Designing a minibinder against a RAP domain-containing protein

The target is a RAP domain-containing protein from flowering plants (Mesangiospermae), possibly just one domain of it.

Target sequence: MRHSAPELFAELSKRAATIIITFKGQEIAQLLWSFASLYVPADPLLASLDSAFKSNEQFKCCMTKETSNYDEVADAEVSDGASGSPALSFNRDQLGNIAWSYAVLGQVERPFFVNIWNILTTLEEQRLSEQYREDVMFASQVYLVNRCLKLEYPHLELSLCHELEEKITRAGKTKRFNQKITSSFQKEVGRLLISTGLDWAKEHDVDGYTVDVALVEKKVALEIDGPTHFSRNTGLPLGHTMLKRRYVTAAGWKVISLSLQEWEEHEGSHEQLEYLREILNGCL

Starting design: RERERERERFRKLEPKYEKLALELVKKSKNKEVIVKVAIYFSRAIINYDPSSFEEFFEILEKLEK

This is the structural model for those sequences.
Amino acid sequence: MRHSAPELFAELSKRAATIIITFKGQEIAQLLWSFASLYVPADPLLASLDSAFKSNEQFKCCMTKETSNYDEVADAEVSDGASGSPALSFNRDQLGNIAWSYAVLGQVERPFFVNIWNILTTLEEQRLSEQYREDVMFASQVYLVNRCLKLEYPHLELSLCHELEEKITRAGKTKRFNQKITSSFQKEVGRLLISTGLDWAKEHDVDGYTVDVALVEKKVALEIDGPTHFSRNTGLPLGHTMLKRRYVTAAGWKVISLSLQEWEEHEGSHEQLEYLREILNGCL
Amino acid sequence: RERERERERFRKLEPKYEKLALELVKKSKNKEVIVKVAIYFSRAIINYDPSSFEEFFEILEKLEK
Repeated sequence: MRHSAPELFAELSKRAATIIITFKGQEIAQLLWSFASLYVPADPLLASLDSAFKSNEQFKCCMTKETSNYDEVADAEVSDGASGSPALSFNRDQLGNIAWSYAVLGQVERPFFVNIWNILTTLEEQRLSEQYREDVMFASQVYLVNRCLKLEYPHLELSLCHELEEKITRAGKTKRFNQKITSSFQKEVGRLLISTGLDWAKEHDVDGYTVDVALVEKKVALEIDGPTHFSRNTGLPLGHTMLKRRYVTAAGWKVISLSLQEWEEHEGSHEQLEYLREILNGCL
Repeated sequence: RERERERERFRKLEPKYEKLALELVKKSKNKEVIVKVAIYFSRAIINYDPSSFEEFFEILEKLEK
């Protein structure tokens, strides 16, 4: 029987929760990213961040910081009073990772996320280059979170300011660093889809996400998911896979996923085409 | 194929080291251990990366002392 990472990560969440007030910005961002990337529950950790934000002065006064590498300096030697502790600080990339992690986990209604997002709305980022990878990656993360908030959580009325939203959209949707190499799996599926006689579009853009294949008139997206879309432990979709599926679904599309494992269970192109017809049956 | 060999090696080793990490984490009050385990295992699981579990656990043991 395959042993699962969920037991390890459940314990990590519980242990982190008991000492959360000792954590610095980088550690919080890394921990949240780990849970989100694997798409595993983090409720004790998330609850402890909310509790710390409510009651701990350094968490209440979170702020941005440009010098991220020094976030690891322990402040345990500083005064033990709340007024004597320096505010918890995050650099831009940590804020992006945290916001993305909360969106992946579907936890954007939590007070700590709202605080992180409010810090993001006050960023004085004058340059989000479409040429630098770090700017594009940050902008992409924030763009996806902002769309998640607008599509899935409109009642929260969380908005980037107009200027920042425009910069995030421009840099976050750039194709410069999002170029994909089409896998042999994708090519094989595409070839068989031609024989269906349907009008499939390859690499179709859905409001900033590129889906592998689409029936545009019917808003059906077929995602051809190789092994990198799934947890090696559980075979379940990873966090980025789940966020993409939710986002494309929230944009009004039906998302069908075809895994390499499912594909290889069928021998020969005839059986594979029949399987394609089966998984597409409800959409046609 | 080379990727299939790496996947099989990962499949054999990962459950053993998950159990070892779980036992360490249950006992640890060191935040650095918690964060390093979370990062290491998430990346290893995502990337099929069986690299150097032994070296990683040596680092964890030093942090616990």

The 65-residue binder lays two helices against the target. Its first helix runs along the target's Leu8, Glu11 and Arg15, while its second stretches from the target's Phe23 and Glu27 to Leu38. Every structure and binding outcome here comes from a model's prediction, with nothing measured experimentally.

Each mutant is compared with the baseline, the best design so far. Mutations come in pairs, so neither takes sole credit or blame. Residues belong to the binder unless marked as the target's.

1. Problem: Do p.Val25Lys and p.Ile39Val improve recognition of the target? Solution: No, predicted recognition worsens, so the baseline stays. On the first helix, Val25 packs against target Glu11, Leu12 and Arg15; lysine keeps only Glu11 and a backbone hydrogen bond to Arg15. Val39, on the second helix, still meets target Gln30. Losing nonpolar contact at position 25 may be the cost.

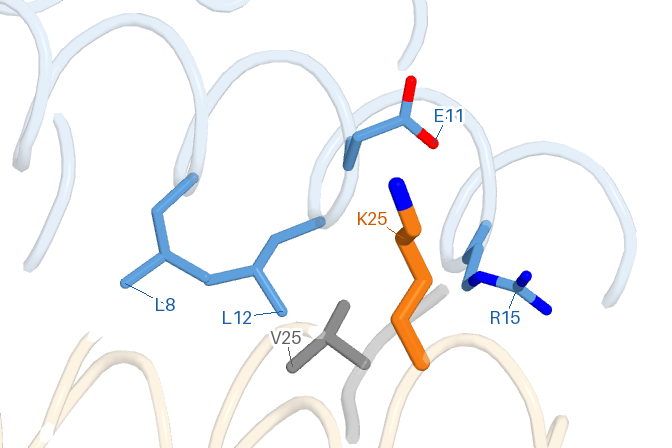
The p.Val25Lys site near target Leu8, Glu11, Leu12 and Arg15, with the old side chain gray, the new one orange and target residues blue. Throughout, dashed lines are the polar contacts of just the one model drawn; the text goes by what most predictions agree on, which may be fewer bonds.

2. Problem: How does the p.Lys19Asn, p.Ile39Met mutant bind compared with the baseline? Solution: It is predicted to bind about equally, and is not kept. First-helix position 19 makes no lasting target contact either way. The longer Met39 reaches target Trp33 as well as Gln30, without evident benefit.

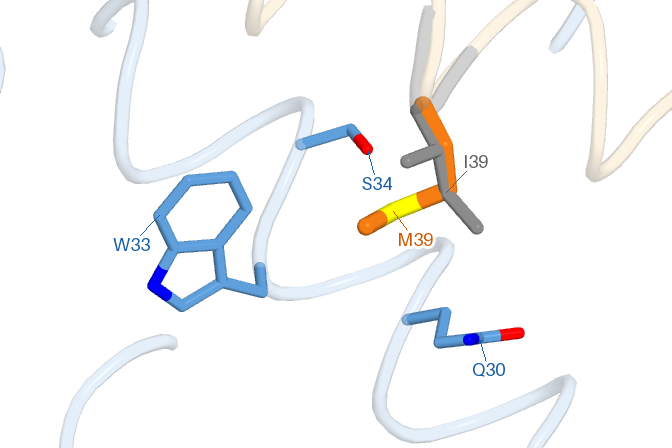
The p.Ile39Met site with target Gln30, Trp33 and Ser34.

3. Problem: Is this binder improved by p.Phe10Glu and p.Ser28Ala? Solution: It appears not; predicted binding hardly changes, and the baseline stands. Glu10 gives up the first-helix phenylalanine's contact with target Arg232, which seems dispensable. In the loop, Ala28 retains the hydrogen bond to target Arg15, since that bond uses the backbone.

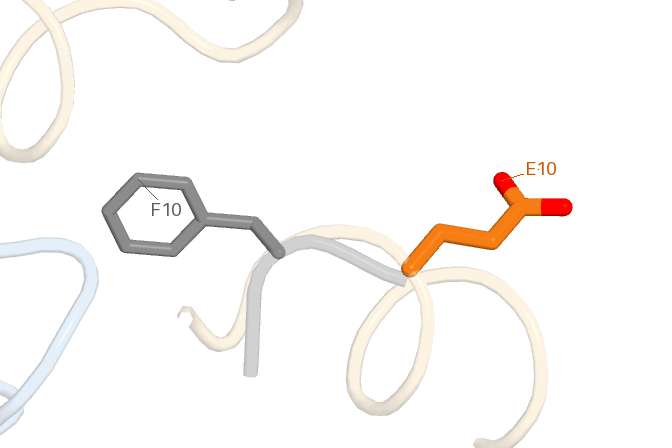
The p.Phe10Glu site, with the old binder overlaid on the new pose and no target residue near enough to draw.

4. Problem: Up, down or flat: binding after p.Lys26Trp and p.Arg43Val? Solution: Down, by prediction, so both are dropped. Trp26 on the first helix meets target Glu11 as lysine did. Val43 on the second rests against target Trp33, which arginine only grazed. The contacts offer no clear explanation, though removing a positive charge beside Glu11 may matter.

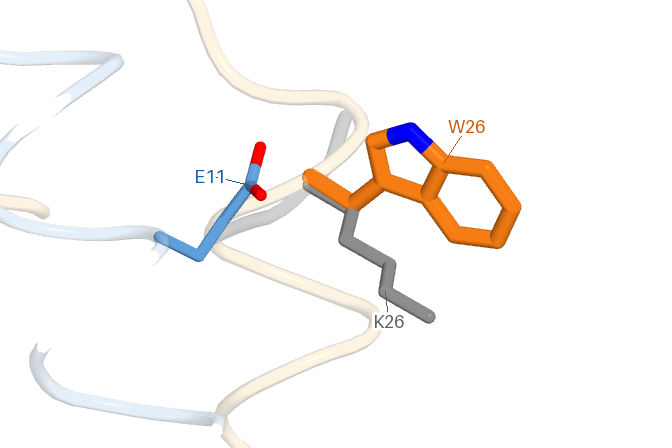
The p.Lys26Trp site with target Glu11.

5. Problem: Does the binder bind better with p.Val25Arg and p.Phe41Val? Solution: No, it is predicted to bind far worse, and the baseline holds. Arg25 forms a salt bridge with target Glu11, but loses target Leu12 and brings its charge near target Arg15. On the second helix, Val41 still touches target Leu8 and Phe9, though it probably fills that nonpolar space less well than phenylalanine.

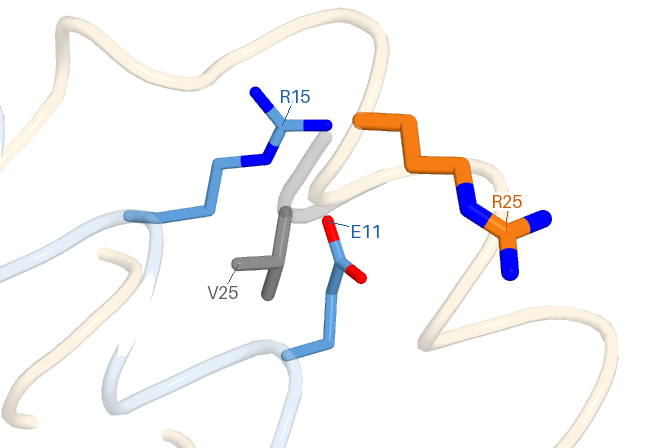
The p.Val25Arg site with target Glu11 and Arg15, the old binder overlaid on the new pose.

6. Problem: Can the p.Leu22Val, p.Ile34Glu mutant out-bind the baseline? Solution: No, it falls far short in the prediction and is discarded. Shortening first-helix Leu22 loses contact with target Glu11. On the second helix, Ile34 sits against target Leu12, Arg15 and Ala16; glutamate pairs with Arg15 but loses Ala16. The salt bridge probably cannot repay putting a charge in such oily surroundings.

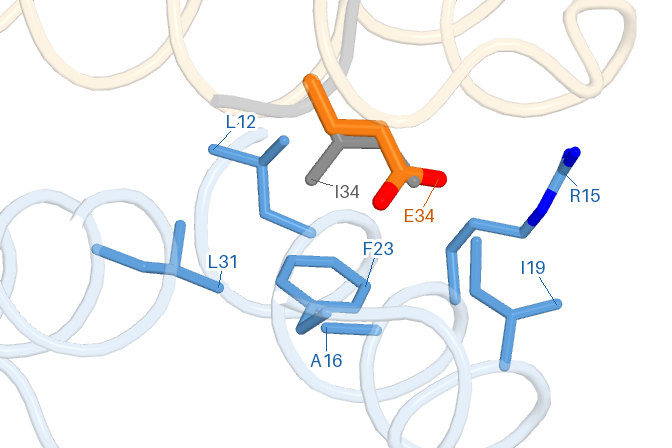
The p.Ile34Glu site with target Leu12, Arg15, Ala16, Ile19, Phe23 and Leu31.

7. Problem: Do p.Phe10Tyr and p.Ile39Leu improve recognition of the target? Solution: No, predicted recognition is essentially unaffected, and neither is kept. Tyr10 preserves the aromatic contact with target Arg232. Leu39, like methionine earlier, adds target Trp33 to Gln30. Both positions seem tolerant.

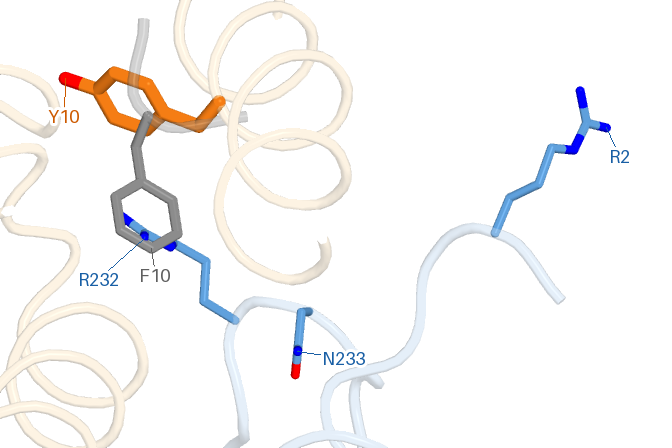
The p.Phe10Tyr site with target Arg2, Arg232 and Asn233.

8. Problem: How does the p.Glu14Leu, p.Pro15Glu mutant bind compared with the baseline? Solution: It is predicted to bind more tightly and becomes the baseline. Leu14 packs against target Asn233, which glutamate only brushed. Glu15 just reaches target Met1 and Ser4, where proline had no stable contact. Proline lacks the backbone NH that helices use for hydrogen bonding, so replacing it may also steady the first helix.

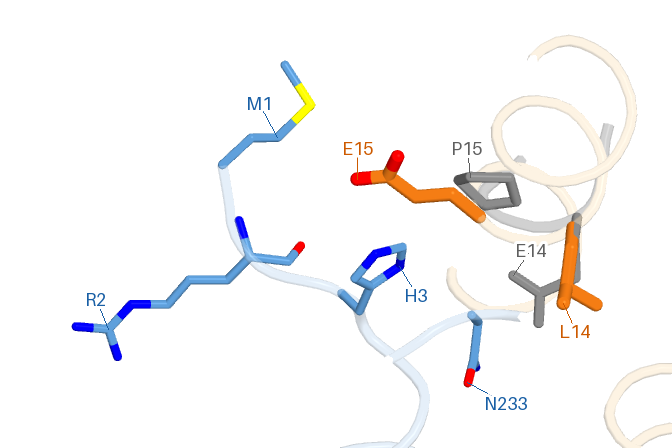
The p.Glu14Leu and p.Pro15Glu sites with target Met1, Arg2, His3 and Asn233.

9. Problem: Is this binder improved by p.Glu18Arg and p.Val35Thr? Solution: It appears so; predicted binding improves, and both join the baseline. On the first helix, Arg18 trades glutamate's hydrogen bonds to target Ser4, Ala5 and Asn233 for packing against Ser4. On the second, Thr35 loses target Phe23 but stays beside Glu27 and Gln30, polar neighbors that may suit its hydroxyl. Elsewhere Ile34 gains target Leu31, and Phe41 gains target Ala5 and Leu38. The benefit may thus lie in better seating of the second helix.

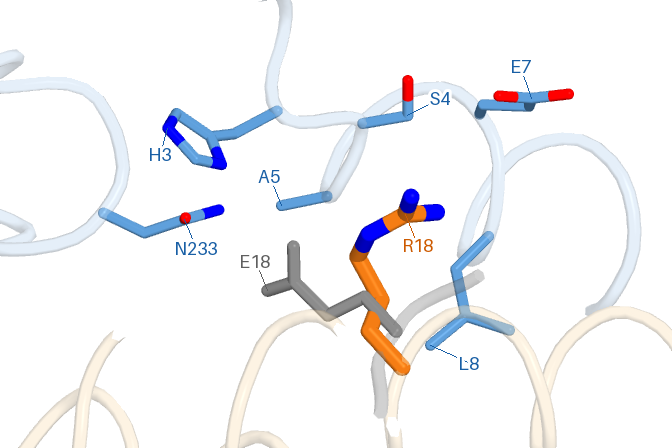
The p.Glu18Arg site with target His3, Ser4, Ala5, Glu7, Leu8 and Asn233.

10. Problem: Up, down or flat: binding after p.Lys31Pro and p.Ile45Gln? Solution: Down in the model, so the baseline stays. Early in the second helix, Lys31 makes a salt bridge with target Glu27 and a hydrogen bond to the target's Thr22 backbone. Proline offers only packing. Farther along, Gln45 adds hydrogen bonds to target Ser231 and Arg232, but puts a polar group where isoleucine meets target Leu38. Either change could cost.

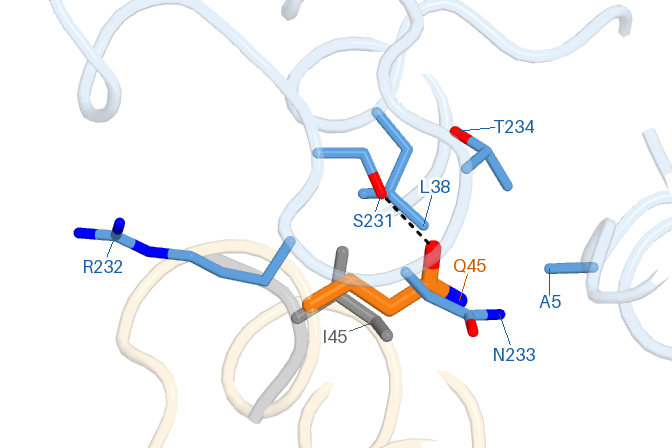
The p.Ile45Gln site with target Ala5, Leu38, Ser231, Arg232, Asn233 and Thr234.

11. Problem: Does the binder bind better with p.Lys31Pro and p.Ser42Thr? Solution: No, predicted binding is worse, and neither carries forward. Pro31 again forfeits lysine's polar bonds. In the second helix, Thr42 adds target Trp33 to serine's partners, Ser34 and Leu38. However, Ala38 loses its backbone hydrogen bond to target Ser34, and Phe41 loses target Ala5 and Leu38, suggesting a disturbed fit.

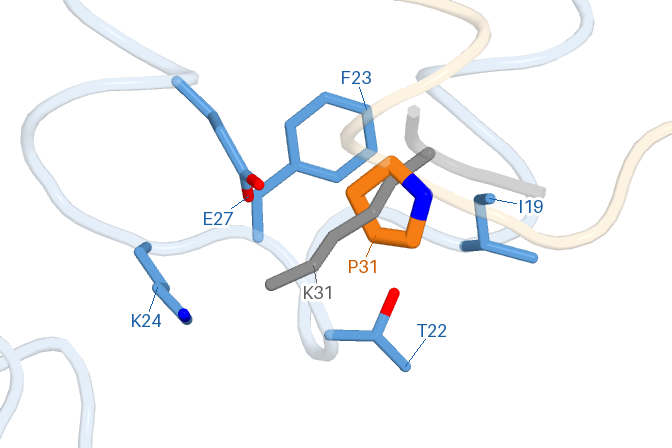
The p.Lys31Pro site with target Ile19, Thr22, Phe23, Lys24 and Glu27.

12. Problem: Can the p.Glu15Leu, p.Ala21Met mutant out-bind the baseline? Solution: No, the prediction is roughly a tie, and the baseline remains. Leu15 gives up glutamate's faint contact with target Arg2 and His3, so glutamate itself seems inessential. Also on the first helix, Met21 meets target Leu8 as alanine does, its extra length finding no new partner.

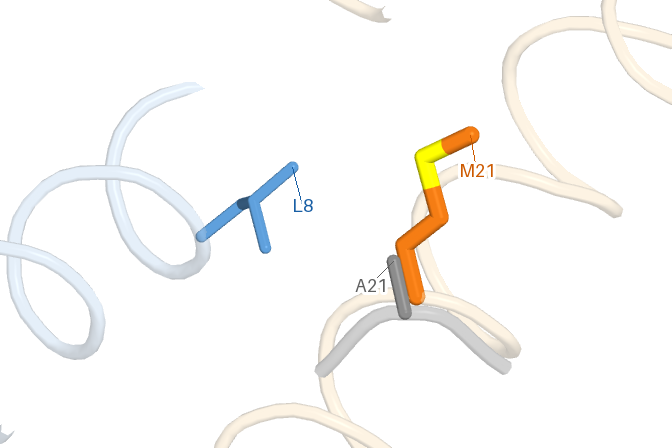
The p.Ala21Met site with target Leu8.

13. Problem: Do p.Lys31Pro and p.Ile34Val improve recognition of the target? Solution: No, predicted recognition worsens, and both are set aside. Pro31 touches target Glu27 but cannot form the salt bridge. Val34 meets only target Phe23, whereas isoleucine reaches Leu12, Arg15, Ala16, Ile19 and Leu31. Valine may be too short to fill this patch.

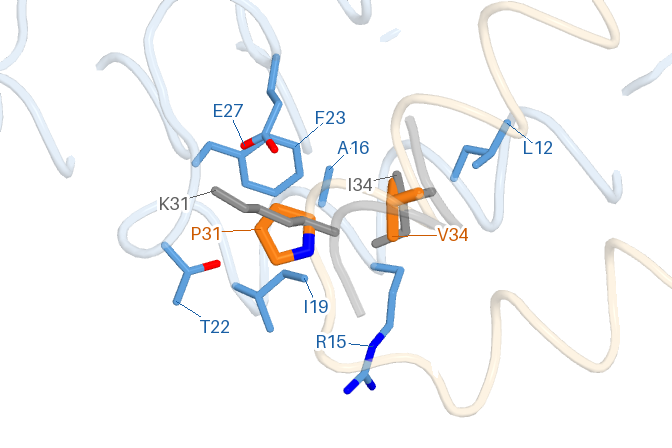
The p.Ile34Val and p.Lys31Pro sites with target Leu12, Arg15, Ala16, Ile19, Thr22, Phe23 and Glu27.

14. Problem: How does the p.Glu15Asp, p.Val37Asn mutant bind compared with the baseline? Solution: It is predicted to bind far more weakly and is dropped. Second-helix Val37 lies against target Leu8 and Leu12; asparagine keeps only Leu12, which cannot hydrogen-bond to its amide with a hydrocarbon side chain. Asp15 merely grazes target His3, but aspartate favors helices less than glutamate and may add to the loss.

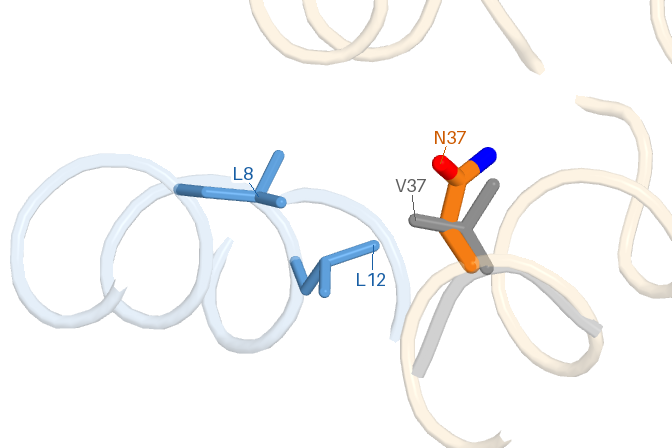
The p.Val37Asn site with target Leu8 and Leu12.

15. Problem: Is this binder improved by p.Glu15Arg and p.Tyr48Phe? Solution: It appears not; predicted binding worsens, leaving the baseline unchanged. Arg15 of the binder finds no lasting partner. In the loop after the second helix, Phe48 meets target Arg232 as tyrosine does. These contacts leave the decline unexplained, although Ile34 and Phe41 lose some packing.

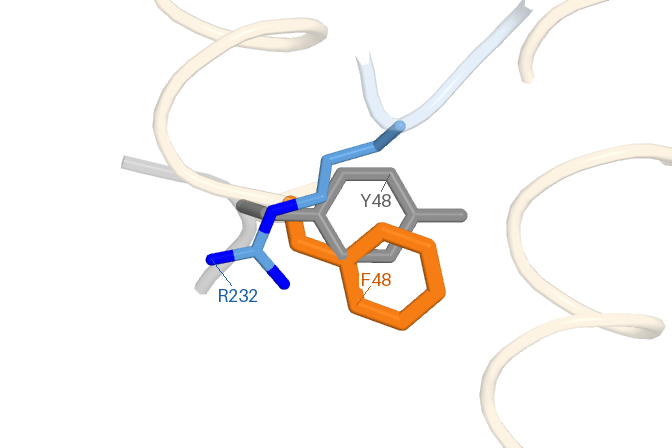
The p.Tyr48Phe site with target Arg232.

16. Problem: Up, down or flat: binding after p.Leu22Phe and p.Ile45Thr? Solution: Predicted binding goes down, so neither is adopted. Phe22 keeps leucine's partners, target Glu7, Leu8 and Glu11, but nearby Val25 loses its packing against target Arg15. Thr45 loses target Asn233 and gains a backbone hydrogen bond with target Arg232. Like glutamine, it may suit target Leu38 less well than isoleucine does.

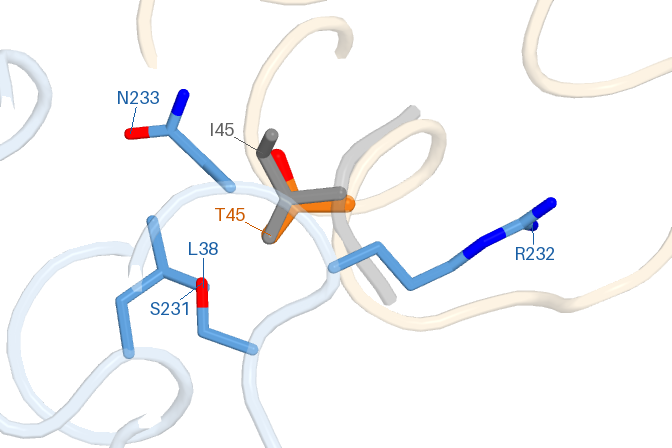
The p.Ile45Thr site with target Leu38, Ser231, Arg232 and Asn233.

The best design is mutant 9, carrying p.Glu14Leu, p.Pro15Glu, p.Glu18Arg and p.Val35Thr. It is predicted to bind better than the starting design, with a confidently modelled interface.

Final design: RERERERERFRKLLEKYRKLALELVKKSKNKEVITKVAIYFSRAIINYDPSSFEEFFEILEKLEK

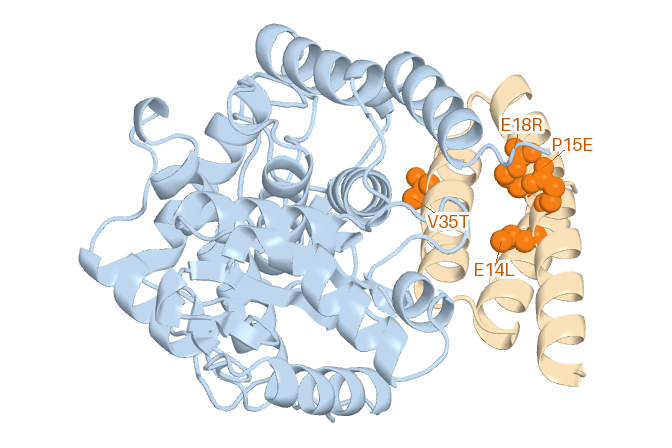
The final complex, with the target pale blue, the binder pale orange and side chains that differ from the start as orange spheres.

What does this target want from a binder? The predictions favor a nonpolar core: Leu22, Val25, Ile34, Val37 and Phe41 over the target surface around Leu8 and Leu12, with Ile45 and Ile46 against target Leu38. At the edges they favor Lys31 pairing with target Glu27, Lys26 beside target Glu11, and Arg18 together with Thr35. They also favor Leu14 with glutamate or leucine replacing proline at position 15. Positions 10, 19, 21 and 28 appear tolerant, and position 39 accepts isoleucine, leucine or methionine.

Though no mutation is tested alone, the predictions argue against proline at 31, against shrinking Ile34 or Phe41, and against charged or polar side chains at 25, 34, 37 and 45, even when they add a salt bridge or hydrogen bond.